Designing a minibinder for a bacterial carrier domain-containing protein

The target is a carrier domain-containing protein from bacteria.

Target sequence: MTDAQKTAALEIMDLFKQAIWEVDQKQLDDLELNHQISSLGIDSVAMLEVIGFLEDELEIHLPDEMLANVKTVGDLAMAVSKVRAAA

Starting binder: QEVAELARLEAKREVLRELLRQFFNGNSNIEEIIEIFRRNFGGAQNPETQQLFRRAQQARQPEVRRFLLFRILRRQVRPVFRRLRKLRKLLQ

Folding the sequences together gives this model.
Amino acid sequence: MTDAQKTAALEIMDLFKQAIWEVDQKQLDDLELNHQISSLGIDSVAMLEVIGFLEDELEIHLPDEMLANVKTVGDLAMAVSKVRAAA
Amino acid sequence: QEVAELARLEAKREVLRELLRQFFNGNSNIEEIIEIFRRNFGGAQNPETQQLFRRAQQARQPEVRRFLLFRILRRQVRPVFRRLRKLRKLLQ
């Protein structure tokens, strides 16, 4: 991972934390890119809302196939970065 | 009025949460789930959405079931969530 990719991933992680706070009023302290999204205590409705939040804020669309491969916070950040670069 | 609309949309979000919770807890009446979803979100009548609900019910692994629901539902619920987010910002 290049320095630019790492910086972008950290920015996306911060936006992800913001989205979860706004959607579910859950504060995620000490979130790291290698953390499993499934372990964050976020239900399916909240996650639907978070993905939409990211898409709206960044003016992107995340393909279903790309989201199918997302397991960690870093996976999500990379998927977002890839879509933004192609735009 | 925006306050009343916010309350109504928050209620729709809670309906969805309960619906998904019951779906994953083994409530297998898929026709009831589709009808509740249609009443609250409007898009579930198309055959693709109905087929995905049935596939998700048949999936044995929870992560596969969640993915199938994500695949179609996020498009169907997005206008409600966009409006809800907008109202939350306006009224906070």

All structures and binding effects here are model predictions, so experiments might show something different.

1. Q: The baseline, meaning the best design so far, is initially the starting binder. Its Arg17, in helix 1, forms a salt bridge with target Asp43 and rests against Val45. Is the R17F variant predicted to bind less well? A: Yes, weaker binding is predicted. Phe17 meets target Val45 and Ala46 but cannot pair with an acid, and binder Arg13 and Leu16 lose Val45. The added nonpolar contact apparently does not repay these losses.

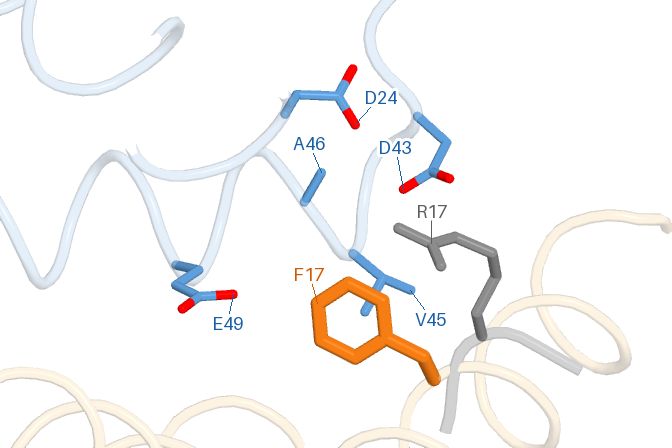
R17F near target Asp43, Val45 and Ala46, with the old side chain gray, the new one orange and target residues blue. Each close-up shows one of several predicted models, with close polar atoms joined by dashes; some don't hold up in repeat predictions, and the text doesn't count them.

2. Q: Binder Arg13, also in helix 1, lies against target Val45 and forms a salt bridge with Glu49. Does R13P damage predicted binding? A: It does; predicted binding suffers greatly, and the variant cannot be placed reliably on the target. Proline removes the charge and lacks the backbone NH that a helix needs, so both the pairing and the helix may be disrupted.

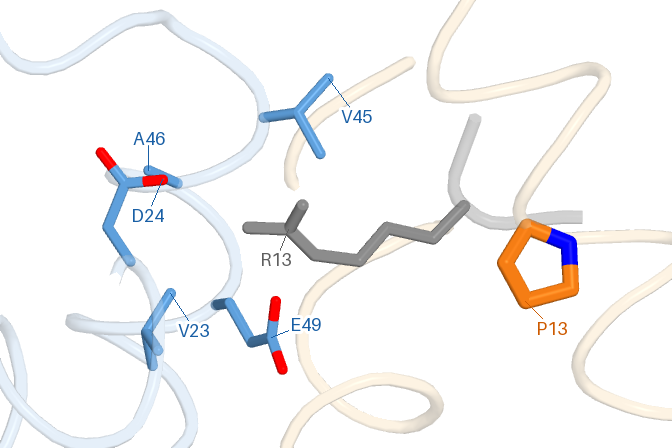
R13P overlaid on the baseline's pose, near target Val45 and Glu49.

3. Q: Binder Phe70, in helix 4, sits against target Leu48. Would you expect F70S to help engage the target? A: No, it is expected to hinder engagement. Ser70 makes no lasting contact, and although binder Leu73 now reaches Leu48, Arg17 loses target Val45. A small polar side chain probably covers this hydrophobic spot poorly.

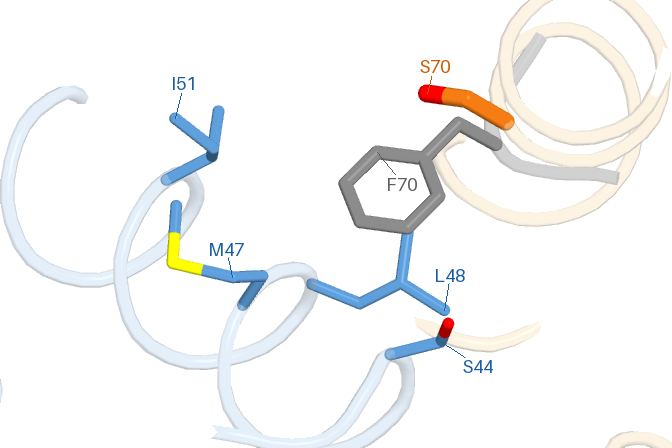
F70S near target Ser44, Met47, Leu48 and Ile51.

4. Q: Binder Leu16 touches target Val45, while in helix 4 Leu73 grazes Leu48 and Phe81 lies across Leu48 and Glu49. Does a variant with L16A, L73K and F81A retain, exceed or fall short of the baseline's predicted binding? A: It is predicted to fall short. Ala16 loses contact and Ala81 keeps only target Glu49, while Lys73 hydrogen-bonds to Ser44 and meets Leu48. Binder Arg78 also loses its salt bridge to target Asp56. Trimming hydrophobic side chains may outweigh the gains, but no single change can be blamed.

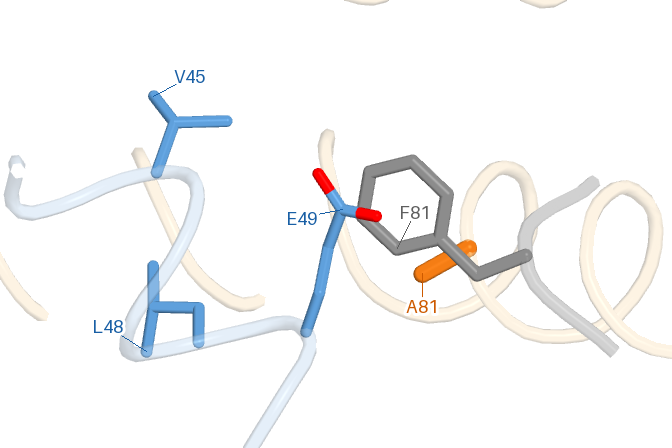
F81A near target Val45, Leu48 and Glu49.

5. Q: Binder Arg82, in helix 4, forms a salt bridge with target Asp56. Does R82N hurt or help predicted binding? A: It helps, by prediction, and becomes the baseline. Asn82 stays against Asp56 and hydrogen-bonds to the backbone of target Gly52. The pose shifts: binder Arg17 trades target Asp43 for Glu49, and binder Phe24 takes up contact with Val45 as Arg13 and Leu16 release it. The gain may come from this reseating as much as from asparagine itself.

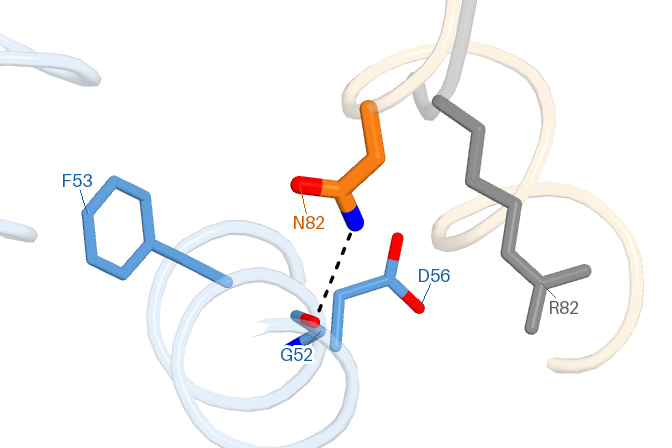
R82N near target Gly52, Phe53 and Asp56.

6. Q: Binder Arg78, in helix 4, lies along target Gly52, Glu55 and Asp56, pairing with Asp56 and hydrogen-bonding to the backbone of Glu55 and Ile60. Is the R78H variant expected to bind less well than the baseline? A: No, comparable binding is expected, and the baseline stays. His78 touches only Asp56, but binder Arg85 forms a salt bridge with that acid while giving up target Glu22. This rearrangement may partly compensate.

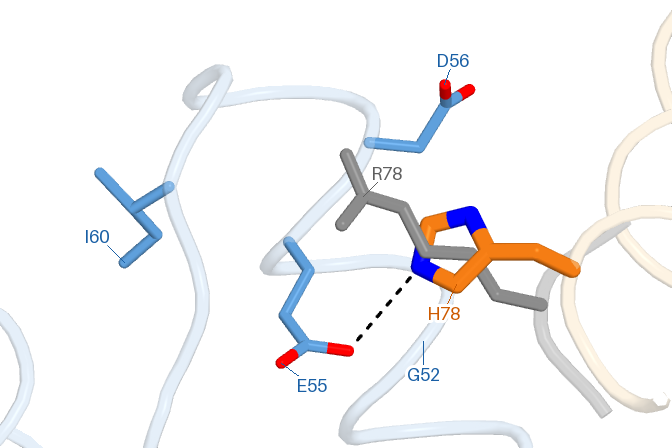
R78H near target Gly52, Glu55, Asp56 and Ile60.

7. Q: Binder Arg85, late in helix 4, pairs with target Glu22 and Glu57 and leans on Phe53. Does R85Y damage predicted binding? A: It doesn't; predicted binding improves, and the change is carried forward. Tyr85 rests against Glu22 and Phe53 without the salt bridges. An uncharged side chain plausibly suits the Phe53 surface better, and exposed ion pairs often contribute little because water competes for them.

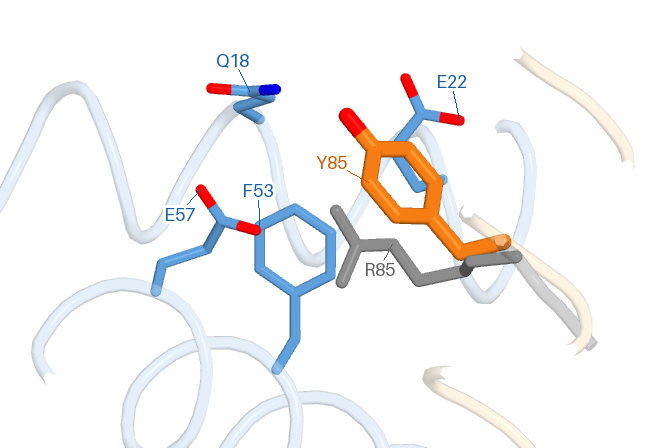
R85Y near target Gln18, Glu22, Phe53 and Glu57.

8. Q: Binder Arg17 now touches target Val45 and forms a salt bridge with Glu49. Would you expect R17K to help? A: No, it is expected to hinder engagement. Lys17 keeps Val45 but pairs with target Asp43 instead. Binder Phe24 loses Val45 and Leu48, and Arg13 loses a hydrogen bond to the backbone of target Val23. Charge alone seems insufficient here; arginine's reach and broad guanidinium group may hold helix 1 in a better position.

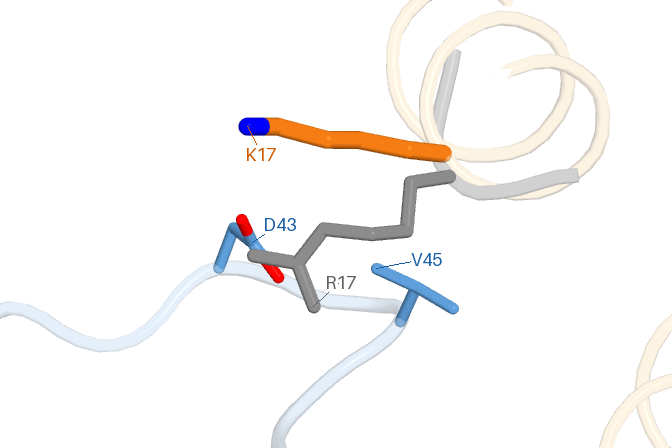
R17K near target Asp43 and Val45, with the old binder overlaid on the new pose.

9. Q: Binder Gln57, in helix 3, has no lasting contact with the target. Does Q57R retain, exceed or fall short of the baseline's predicted binding? A: It is predicted to retain it, and is not adopted. Arg57 also stays out of contact, so its charge presumably finds no partner even on this acidic target.

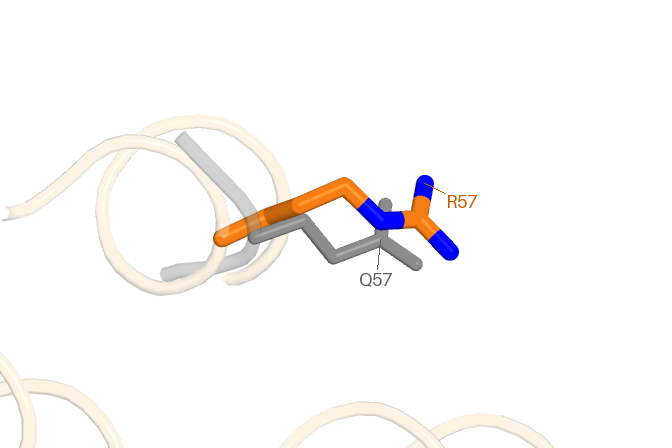
Q57R, with no target residue close enough to draw.

10. Q: The neighboring binder residue, Gln58, is likewise clear of the target. Does Q58A hurt or help? A: Neither, in the prediction, so the baseline stands. Ala58 makes no contact, and a new one between binder Phe81 and target Glu22 brings no evident benefit. This part of helix 3 appears to lie outside the binding face.

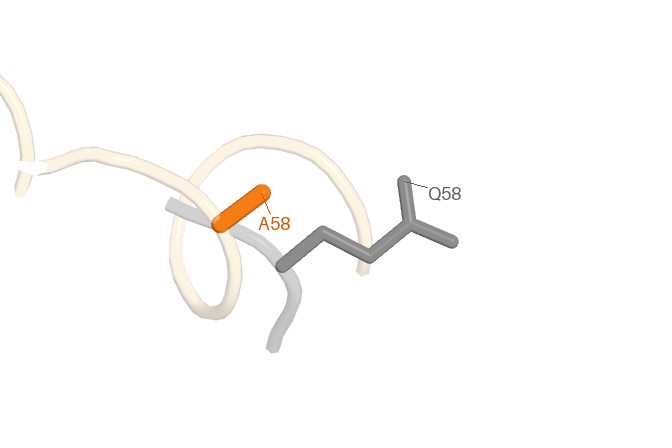
Q58A, with no target residue nearby to show.

11. Q: Binder Leu20, in helix 1, covers target Val45 and Leu48, and Phe70 touches Leu48 and Asp64. Binder Arg74, in helix 4, lies on Leu48, pairs with Glu55 and Asp64, and hydrogen-bonds to the Leu62 backbone. Is a variant with L20R, F70K and R74Q predicted to bind less well? A: Yes, much weaker binding is predicted, with no dependable bound arrangement. Putting charges over a hydrophobic patch while removing the charge that pairs with nearby acids is a likely cause, though the individual effects cannot be separated.

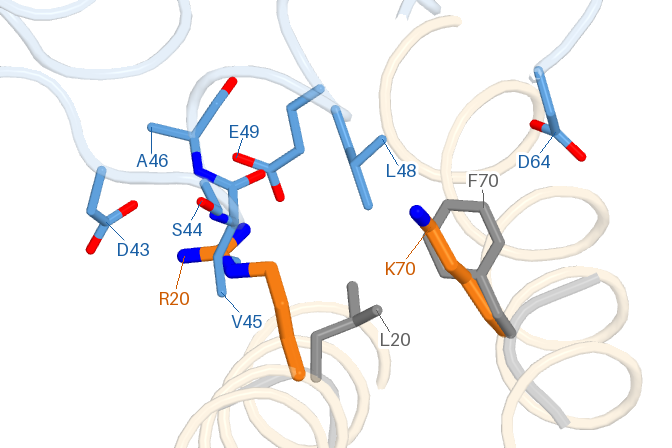
L20R and F70K overlaid on the baseline's pose, near target Val45, Leu48 and Asp64.

12. Q: Binder Tyr85 rests against target Glu22 and Phe53. Does Y85V damage predicted binding? A: It doesn't; predicted binding is stable, and tyrosine stays. Val85 touches only Glu22, which binder Phe81 now also reaches. An aromatic ring therefore seems optional, and the earlier gain may owe more to replacing arginine with an uncharged side chain.

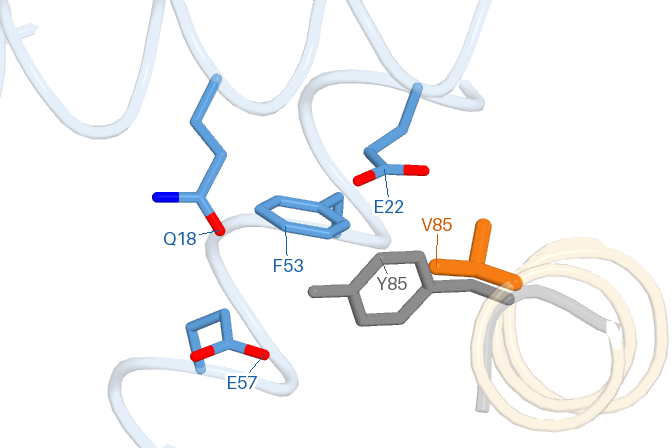
Y85V near target Glu22, Phe53 and Glu57.

13. Q: In the binder, Asn82 contacts target Asp56 and the Gly52 backbone, Tyr85 meets Glu22 and Phe53, and Lys89 pairs with Glu22. Would you expect N82R, Y85L and K89R together to help? A: No, predicted engagement seems unaffected, and the baseline stays. Arg82 regains its salt bridge to Asp56 as binder Lys86 loses its own. Leu85 keeps tyrosine's partners, while Arg89 only brushes the target. Gains and losses may roughly cancel.

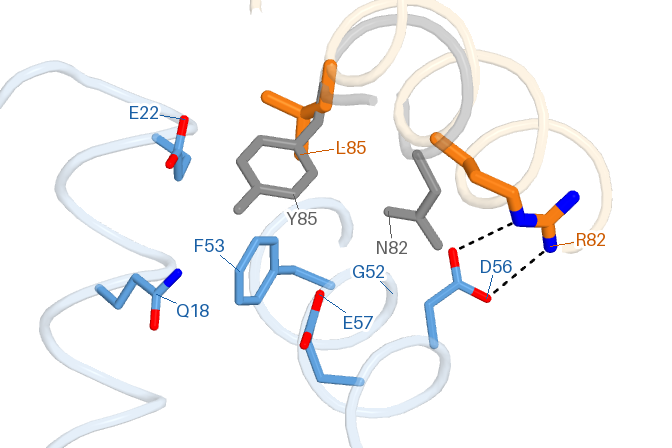
Y85L and N82R near target Glu22, Gly52, Phe53 and Asp56.

14. Q: Binder Arg78 spans target Gly52, Glu55, Asp56 and the Ile60 backbone, Pro79 makes no steady contact, and Asn82 meets Gly52 and Asp56. Do R78H, P79M and N82R together retain, exceed or fall short of the baseline's predicted binding? A: They are predicted to exceed it, and all are carried forward. His78 lies along Gly52, Glu55 and Asp56, hydrogen-bonding to Asp56 and the Gly52 backbone. Arg82 pairs with Asp56, and binder Lys86 lets go of it. Met79 stays off the target, but removing proline may regularize helix 4. R78H alone was neutral on an earlier baseline, so the credit belongs to the combination.

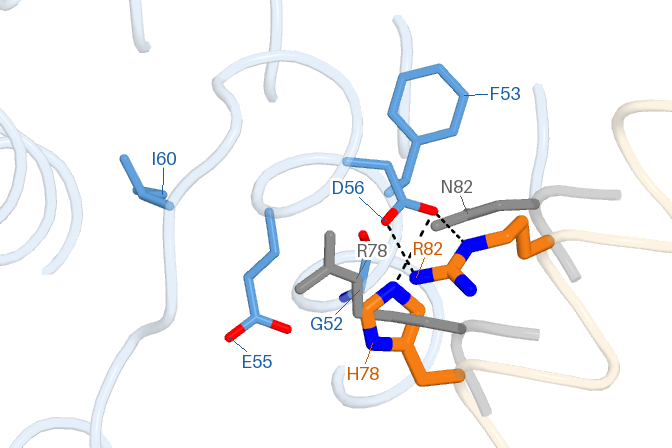
R78H and N82R near target Gly52, Glu55 and Asp56.

15. Q: Binder Arg21, in helix 1, only skims target Asp43 and Val45. Does R21Y hurt or help? A: Neither is predicted, and the change is not kept. Tyr21 has no persistent contact, suggesting that this edge position contributes little with either side chain.

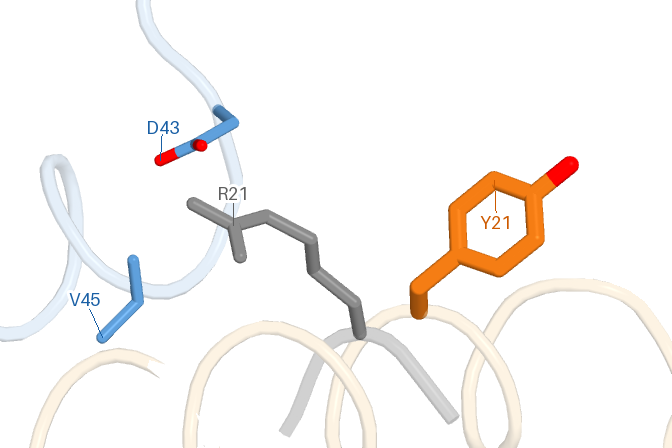
R21Y near target Asp43 and Val45.

16. Q: Binder Arg17 now pairs with target Asp24 and Glu49 and touches Val45, Leu20 covers Val45 and Leu48, and Lys89 grazes Glu22. Is a variant with R17S, L20Q and K89R expected to bind less well? A: Yes, weaker binding is expected. Ser17 keeps only Val45, Gln20 hydrogen-bonds to target Ser44 but leaves Leu48, and Arg89 makes no lasting contact. Lost salt bridges and hydrophobic cover probably outweigh the new bond, although this variant isolates neither.

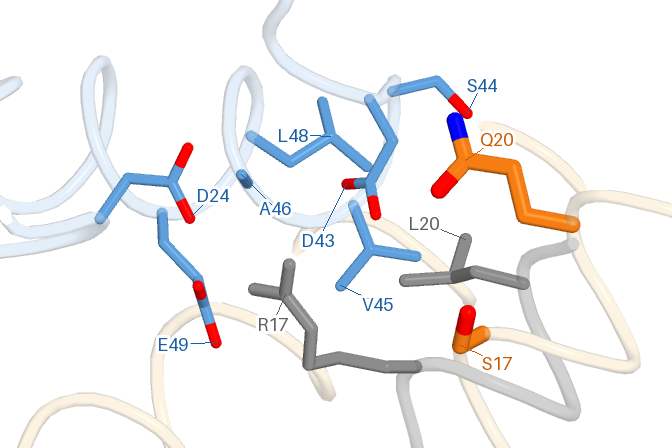
L20Q and R17S near target Asp24, Ser44, Val45, Leu48 and Glu49.

17. Q: Binder Arg74 engages target Leu48, Glu55, Asp64, Leu67 and the Leu62 backbone. Binder His78 hydrogen-bonds to Gly52 and Asp56, and Tyr85 meets Glu22 and Phe53. Do R74A, H78R and Y85D together damage predicted binding? A: They do; predicted binding suffers greatly. Ala74 keeps only Leu48, and the pose shifts as Arg78 takes over the former polar partners of Arg74. Binder Leu20 and Phe70 lose Leu48, while Asp85 sits close to the like charges of target Asp56 and Glu57. Both displacement and repulsion could contribute.

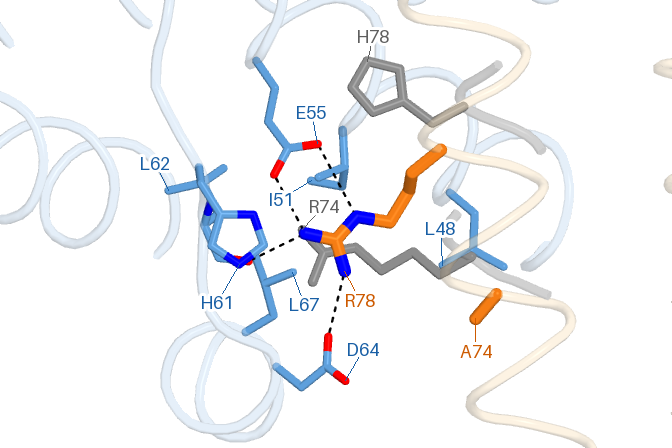
H78R and R74A near target Leu48, Glu55, Leu62 and Asp64.

18. Q: Binder Arg13 pairs with target Glu49 and hydrogen-bonds to the Val23 backbone. Would you expect R13N to help? A: No, it is expected to hinder engagement, so arginine stays. Asn13 makes only glancing contact with Glu49, probably being too short, as well as uncharged, to replace either interaction.

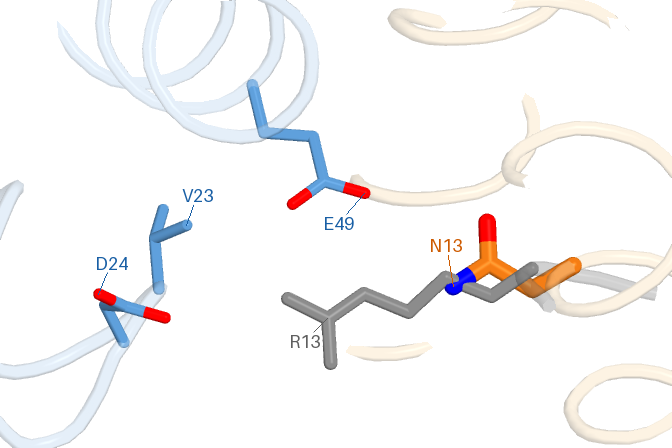
R13N near target Val23, Asp24 and Glu49.

The best design overall is variant 14, with a confidently modelled interface and much better predicted binding than the start. Its net changes are R78H, P79M and R85Y, since position 82 returns to arginine.

Final binder: QEVAELARLEAKREVLRELLRQFFNGNSNIEEIIEIFRRNFGGAQNPETQQLFRRAQQARQPEVRRFLLFRILRRQVHMVFRRLYKLRKLLQ

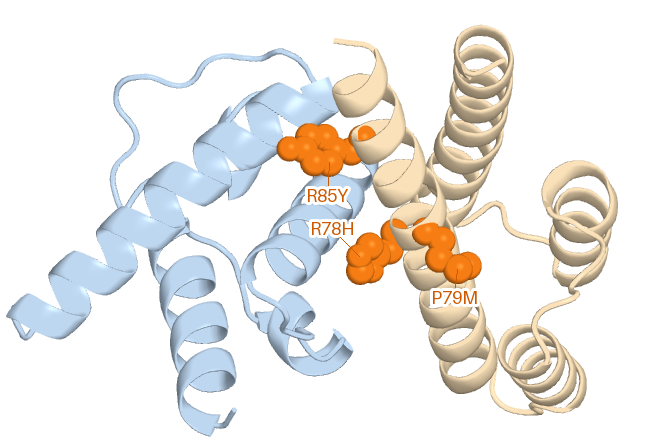
The whole final complex, with the target pale blue, the binder pale orange and side chains that differ from the start as orange spheres.

The predictions favor a binder whose helices 1 and 4 cover a hydrophobic patch and answer the acids around it. Binder Leu20, Phe24, Phe70 and Val77 cover target Leu48, with Leu20 and Phe24 also on Val45, while binder Phe81 meets target Val23 and Glu49. Arginines at binder positions 13 and 17 suit target Glu49, and even lysine falls short at 17. Binder Arg74 links target Glu55, Asp64 and the Leu62 backbone, with binder Arg71 also pairing with Asp64, although neither is tested alone.

Near target Gly52 and Asp56, the predictions favor binder His78 and Arg82 together with Met79 in place of proline. Binder position 85, beside target Glu22 and Phe53, does well with tyrosine or valine, and leucine appears tolerated. Positions 21, 57 and 58 are indifferent to the changes tried. The predictions argue against proline or asparagine at 13 and serine at 70. Less certainly, because the changes come in groups, they also discourage shrinking the other hydrophobic contacts or making them polar, removing Arg74, and placing an acid at 85.